# Side-chain changes in a nanobody against a Stenotrophomonas DUF4224 protein

The starting design is a nanobody (VHH) modelled against a helix and the neighbouring loops of a DUF4224 domain-containing protein from an unclassified Stenotrophomonas.

Target sequence: MNTPERRKPLDPALLREGLTPEQLKAVETLEYFGWSLRFVRRPLFRDPVPVLYDSTGSKYLVLNADGTLDESQTLKIRP

Starting nanobody: QLQLVESGGGLVQAGGSLRLSCTASGSTNIMGWFRQGPGKEREFVAMIVISDGTTYYADSVKGRFTISRDNAKNTLYLQMNSLKSEDTAVYYCAAIRNSPKTLIIVWGKGTRVTVSS

A model of the two together, with the target as the first chain:
Amino acid sequence: MNTPERRKPLDPALLREGLTPEQLKAVETLEYFGWSLRFVRRPLFRDPVPVLYDSTGSKYLVLNADGTLDESQTLKIRP
Amino acid sequence: QLQLVESGGGLVQAGGSLRLSCTASGSTNIMGWFRQGPGKEREFVAMIVISDGTTYYADSVKGRFTISRDNAKNTLYLQMNSLKSEDTAVYYCAAIRNSPKTLIIVWGKGTRVTVSS
């Protein structure tokens, strides 16, 4: 991957590829509260890691494979 | 298990103020308020992230409504100022929490707000 994807959002269907059913449900739940799936980390041989941003793009949430929020990661601002 | 109990709804004159409360019986990750006006779909009003206090508001209420939380009482508030007839709705407290298998939304029963001219 030669550049970050923060400037040009991917096709929504491509972002959802390979997400677990639990992750897809959690994305729908968070979207209802105004969050947006904008980024998915895809480590080799591991489940994808969806990252949702608030409406301003200044804060994010991370989902575990079972669709729960990863509470070990704090909300962070990305430049 | 998690229960949300709203209070504070009622009849208020246009231009007036009202404060809604919602007490949660357990821990939550995100809390918010939604409302459903007559003949309308339920719509988002405001939310707060419990861990750091980040808030977000629907454009229609920005500047007039304030969401806040009292950690000691495990209670969410919605201060509604400069009320308009368009704000007439049933207001629902909602929460997102981790459960054993996924995120879930928990809803309160709702509290009615009527804004009269």

All structures and effects described here come from computation, with nothing measured in the lab. Numbering runs sequentially along each chain rather than following an antibody scheme.

Binder I30, F34, I96, L103, I105 and W107 cover the target helix carrying A26, T29, L30, Y32 and F33, while binder M47 and V49 rest against target W35. On one flank, binder N29 and N98 meet target L69 and hydrogen-bond to target E71. On the other, binder D52 forms a salt bridge with target K59, binder T54 hydrogen-bonds to that lysine, and binder Y56 lies against target S55. Each round makes one change to the current lead, initially this design.

## The target's L69 loop and the adjacent helix

Round 1 tries N98L, and predicted affinity is far lower. The asparagine sits against target T68 and L69, hydrogen-bonding to the L69 backbone and to E71. Leucine is similar in size but cannot make those side-chain bonds. That is a plausible cause, though the variant has no reliable bound model to check.

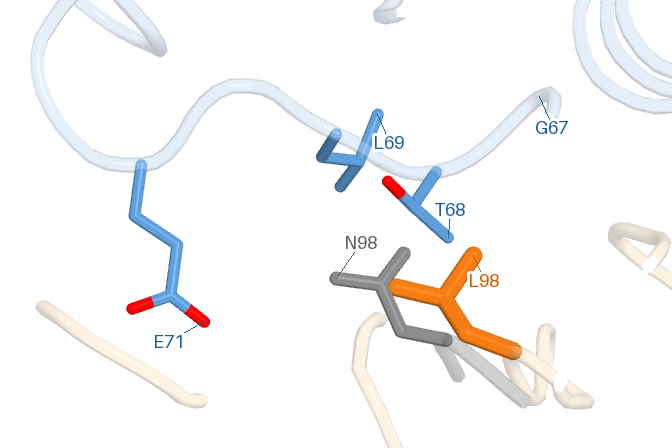
N98L beside target G67, T68, L69 and E71, with the old side chain gray, the new one orange and target residues blue. Throughout, dashed lines are the polar contacts of just the one model drawn; some don't hold up in repeat predictions, and the text doesn't count them.

In round 2, T102Y performs about the same as the current lead in silico and is not kept. Threonine only grazes target E22, K25, D66, G67 and T68, and tyrosine merely brushes D66 and T68. The ring seems to find room at this edge without gaining a useful contact.

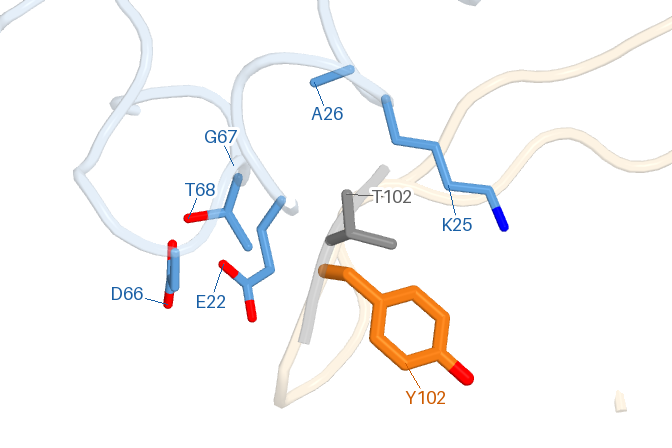
T102Y with target E22, K25, A26, D66, G67 and T68.

Round 3, N98S, underperforms in silico. Its placement on the target is uncertain, so new contacts cannot be assigned. Serine can hydrogen-bond, but it may be too short to span the target's L69 backbone and E71 as asparagine does.

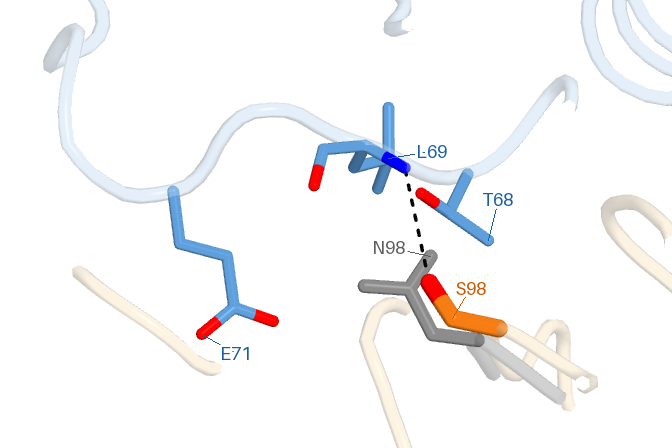
N98S near target T68, L69 and E71.

With N98I in round 4, predicted affinity falls sharply, and again no dependable complex emerges. Isoleucine presumably shares leucine's problem, offering only hydrocarbon where the target presents a carboxylate and a polar backbone group.

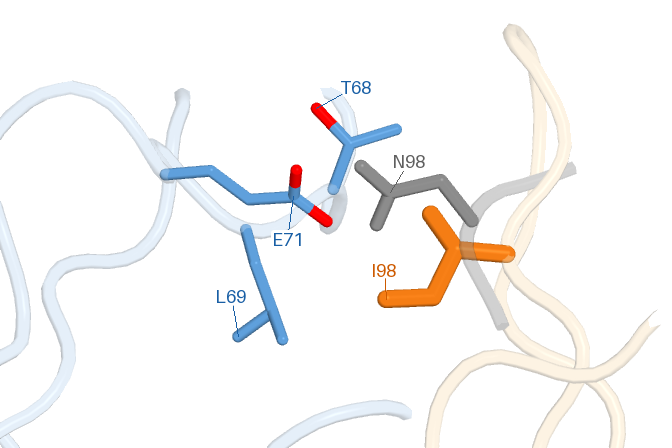
N98I alongside target T68, L69 and E71.

Round 5 tests N98Q, which has lower predicted affinity than the current lead. Glutamine keeps the amide but carries it one carbon farther out. This suggests that reach matters as well as chemistry, although the bound geometry is too uncertain to confirm it.

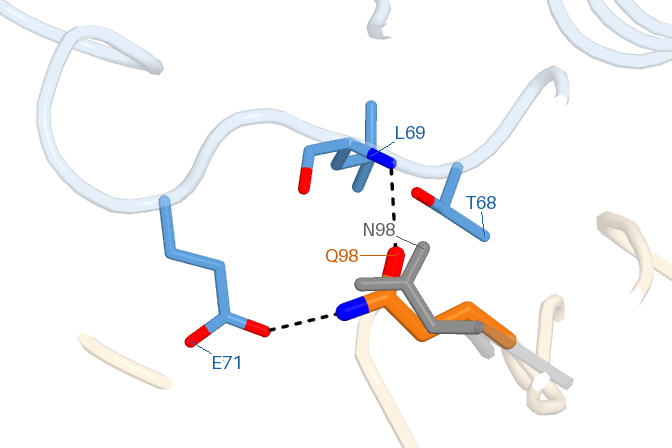
N98Q with target T68, L69 and E71.

I96Y, in round 6, underperforms by a wide margin in silico. Binder I96 nestles against target T29 and F33, one helical turn apart. The tyrosine variant cannot be placed with confidence; a reasonable guess is that its long, rigid side chain does not fit against the helix.

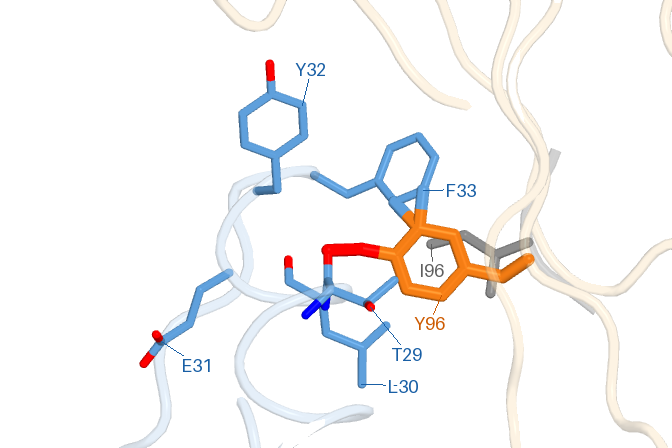
I96Y beside target T29, L30, E31, Y32 and F33.

Round 7 makes I30Y, leaving predicted affinity essentially unchanged. The side chain trades target F33 for L61 and L69. Elsewhere, binder M47 picks up target F33, binder V49 loses target W35, and binder Y56 shifts from target S55 to a hydrogen-bonded contact with D54. Gains and losses may cancel, and I30 stays.

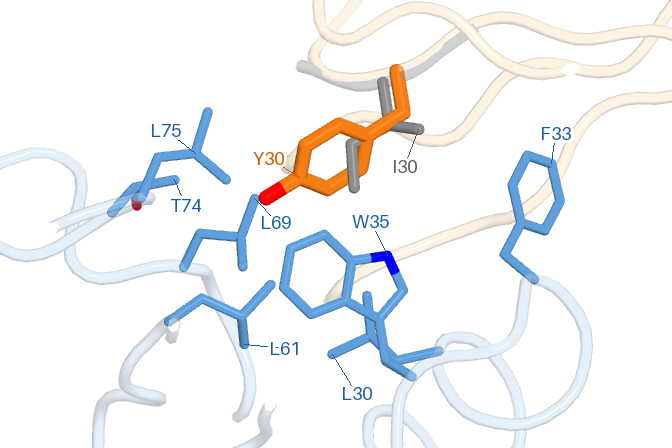
I30Y among target L30, F33, W35, L61, L69, T74 and L75.

In round 8, T102H comes out level with the current lead in silico. Like tyrosine, histidine only skims target D66 and T68, replacing one marginal contact with another. The starting design remains the current lead.

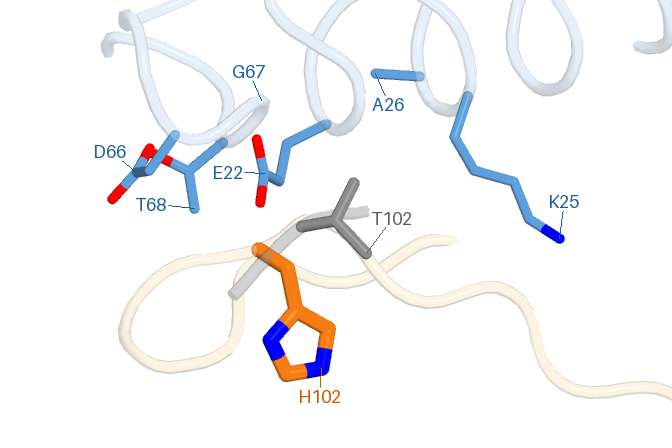
T102H near target E22, K25, A26, D66, G67 and T68.

## Around target W35 and S55

Round 9 introduces Y56F, and predicted affinity is higher. Without its hydroxyl, the ring keeps its contact with target S55 and also reaches G34. The tyrosine makes no hydrogen bond to the target in this setting, so removing the hydroxyl may cost little and let the ring settle closer. Y56F is carried forward.

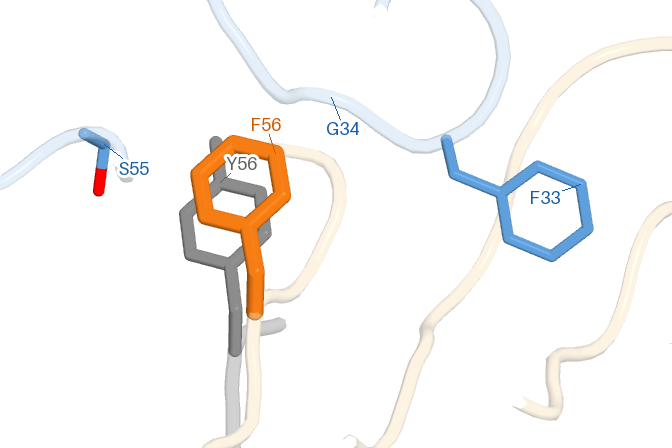
Y56F with target F33, G34 and S55.

Round 10, I30F, heavily underperforms the current lead in silico. Where isoleucine meets target F33, phenylalanine also touches target L30, W35, L61 and L69. Binder M47 gains target F33, and binder F56 moves from target S55 to W35 and D54. These contacts do not explain the drop, and neither does bulk alone, since tyrosine is tolerated here in the starting design.

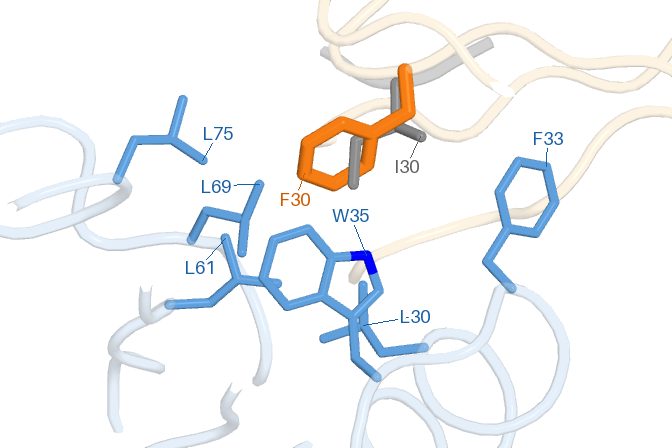
I30F among target L30, F33, W35, L61, L69 and L75.

Round 11 tries V49I, for which predicted affinity is much lower. Both side chains contact target W35 and L75. However, binder F44 loses target F33, and binder F56 again leaves target S55 for W35 and D54. The extra carbon may disturb the surrounding fit without finding a new partner of its own.

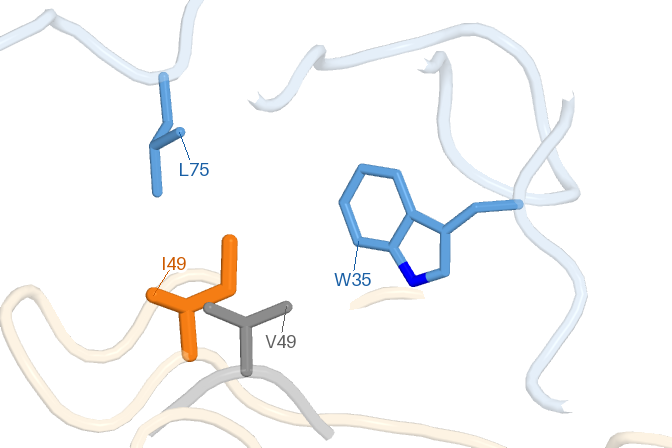
V49I beside target W35 and L75.

## Across the interface, from target E71 to K59

In round 12, N98H underperforms in silico. Histidine retains the contact with target T68 and the bond to the L69 backbone, but loses the E71 bond and the packing against L69. Binder N29 also loses its packing there, binder F56 shifts as in the previous round, and binder T102 gains target K25. Reproducing only part of the asparagine's network appears insufficient.

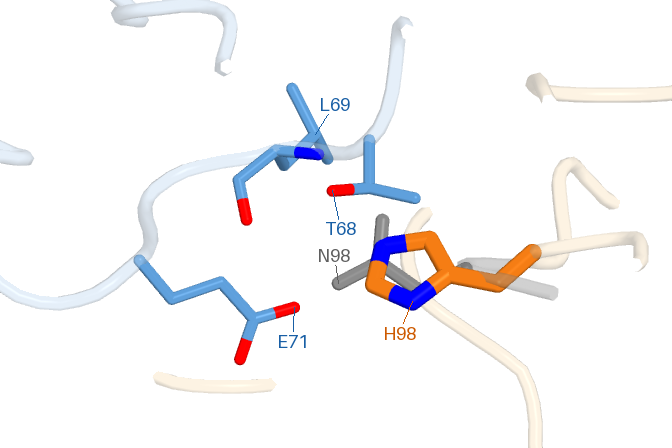
N98H with target T68, L69 and E71.

M31V, in round 13, makes no real difference to predicted affinity and is not adopted. Either residue has only a glancing contact with target F33. Binder I30 gains target L61 and binder R42 gains a backbone hydrogen bond with target Y32, perhaps offsetting binder N29's loss of target L69 and E71.

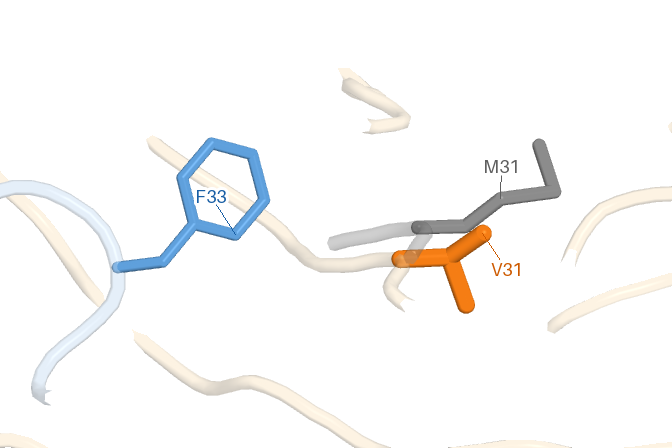
M31V near target F33.

Round 14 tests T54W, which outperforms the current lead in silico. Threonine touches and hydrogen-bonds to target K59. Tryptophan exchanges that bond for one to target D54 and spreads across D54, S58 and K59, while binder I30 gains target W35. The broad indole probably covers this loop better than a small side chain can. T54W joins Y56F in the current lead.

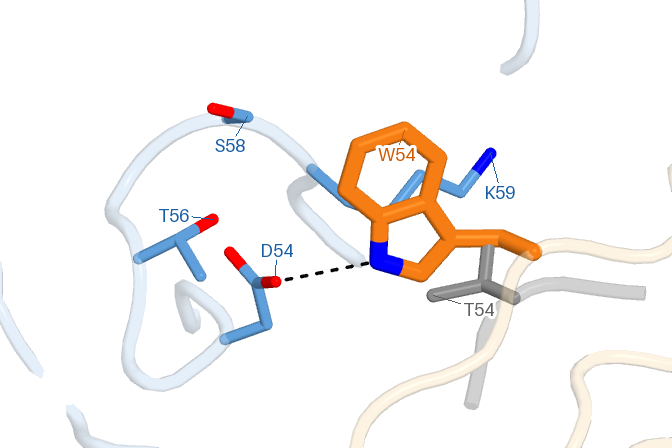
T54W alongside target D54, T56, S58 and K59.

With I96L in round 15, predicted affinity is lower. Leucine keeps target F33 but loses T29. Binder N29 lets go of target L69 and E71, and binder I30 swaps target W35 for L61. New contacts from binder R42 to target Y32 and binder V49 to target L75 apparently fail to compensate. Together with I96Y, this suggests a site that suits isoleucine's branching close to the backbone.

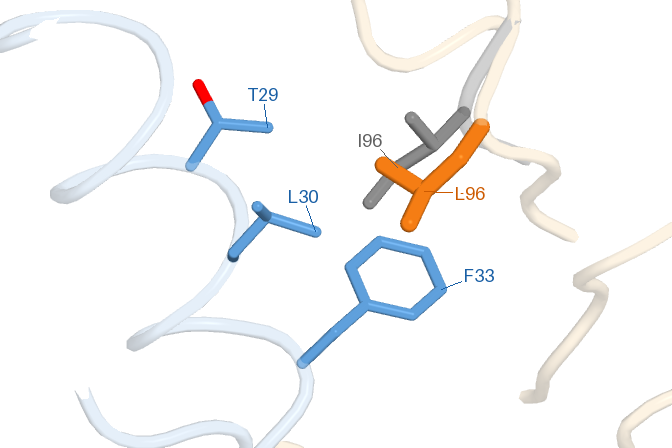
I96L beside target T29, L30 and F33.

Round 16 makes F56Y, and predicted affinity rises. In the current lead, phenylalanine only brushes target G34 and S55, whereas tyrosine hydrogen-bonds to S55. Binder W54 gains target W35 while giving up S58 and its bond to D54. Binder M47 replaces binder F44 against target F33, and binder T102 bonds to the target's E22 backbone. The change is kept, undoing round 9. The preferred ring seems to depend on whether binder position 54 holds threonine or tryptophan.

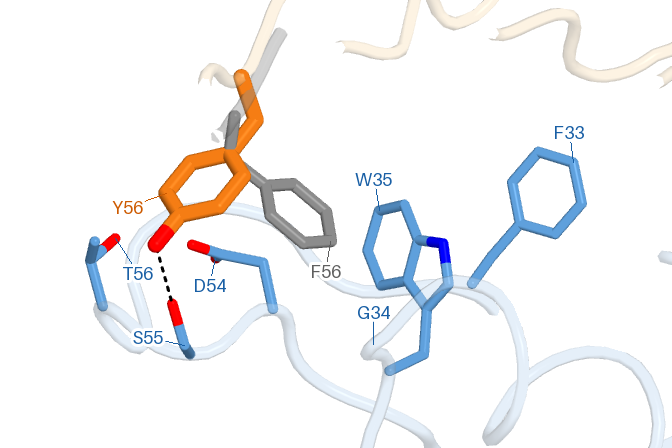
F56Y with target F33, G34, W35, D54, S55 and T56.

## The binder's CDR1 and CDR3 loops

Round 17, N29H, underperforms in silico. Histidine preserves the contact with target L69 and the hydrogen bond to E71, and it also rests against E71. Nothing in these contacts accounts for the decline.

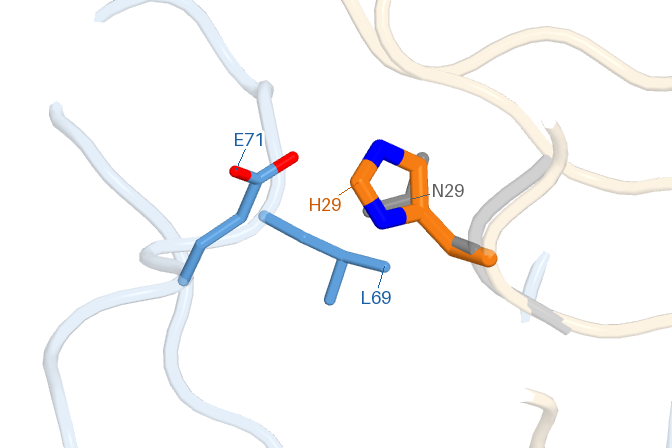
N29H near target L69 and E71.

In round 18, I30L lowers predicted affinity. Isoleucine now spans target F33 and W35, but leucine reaches only W35, and binder T102 loses its bond to target E22. Moving the branch point likely spoils the fit against the aromatic pair, though losing target F33 is not always costly, as I30Y shows.

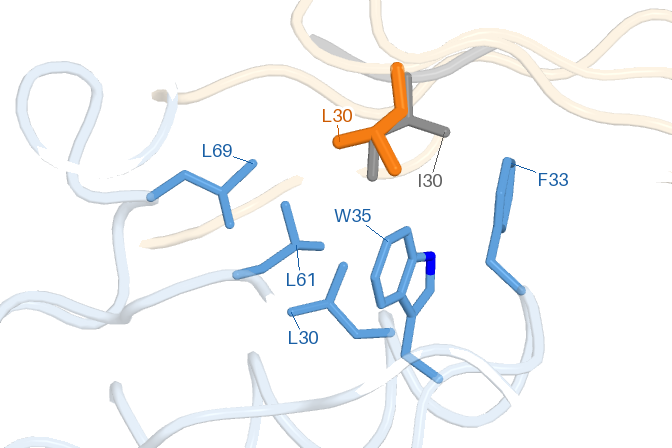
I30L among target L30, F33, W35, L61 and L69.

Round 19 tries T102V, which underperforms the current lead in silico. Valine has nearly threonine's shape but lacks its hydroxyl, so the bond to the target's E22 backbone disappears, leaving faint contacts with target D66, G67 and T68. That bond probably matters. It is absent from the starting design, which could explain why tyrosine and histidine are neutral there.

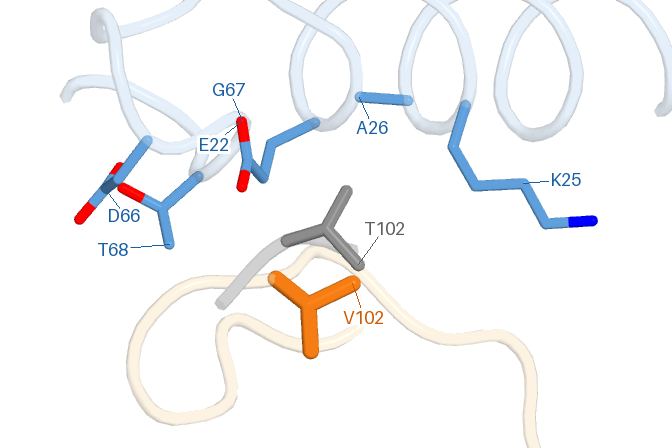
T102V with target E22, K25, A26, D66, G67 and T68.

## The whole interface

The best design overall comes from round 16: QLQLVESGGGLVQAGGSLRLSCTASGSTNIMGWFRQGPGKEREFVAMIVISDGWTYYADSVKGRFTISRDNAKNTLYLQMNSLKSEDTAVYYCAAIRNSPKTLIIVWGKGTRVTVSS

Because binder position 56 returns to tyrosine, T54W is its only difference from the start. Its predicted affinity is far higher than the starting design's, and its interface is modelled with confidence.

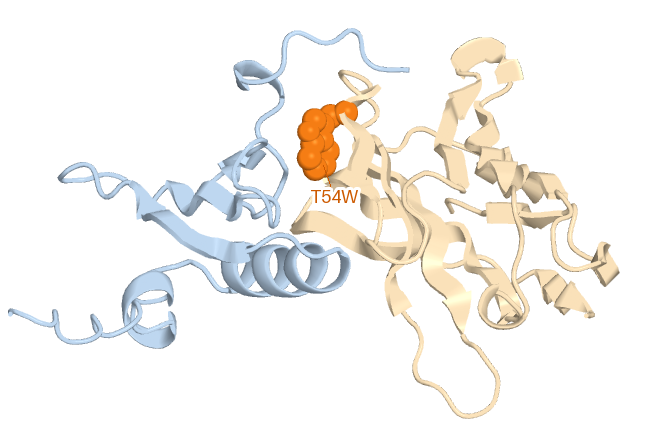
The final complex, with the target pale blue, the binder pale orange and the T54W side chain as orange spheres.

For this target, the predictions favor a closely fitted hydrophobic center. Binder I96, L103 and I105 cover the target helix, binder F34 and W107 meet target Y32, and binder I30, M47 and V49 gather around target F33 and W35.

On one flank, they favor asparagines at binder positions 29 and 98 for bonding to target E71, with N98 also holding the target's L69 backbone. Nearby, binder T102 offers a hydroxyl to the target's E22 backbone. On the other flank, they favor tryptophan at binder position 54, lying across target W35, D54 and K59, paired with a tyrosine at 56 that bonds to target S55. The salt bridge from binder D52 to target K59 persists, although no round tests it.

The predictions argue against replacing binder N98, even with another polar residue, and against N29H, T102V, I30F and I96Y. Even the conservative-looking I30L, V49I and I96L lower predicted affinity, so side-chain shape appears to matter more here than added hydrophobic surface.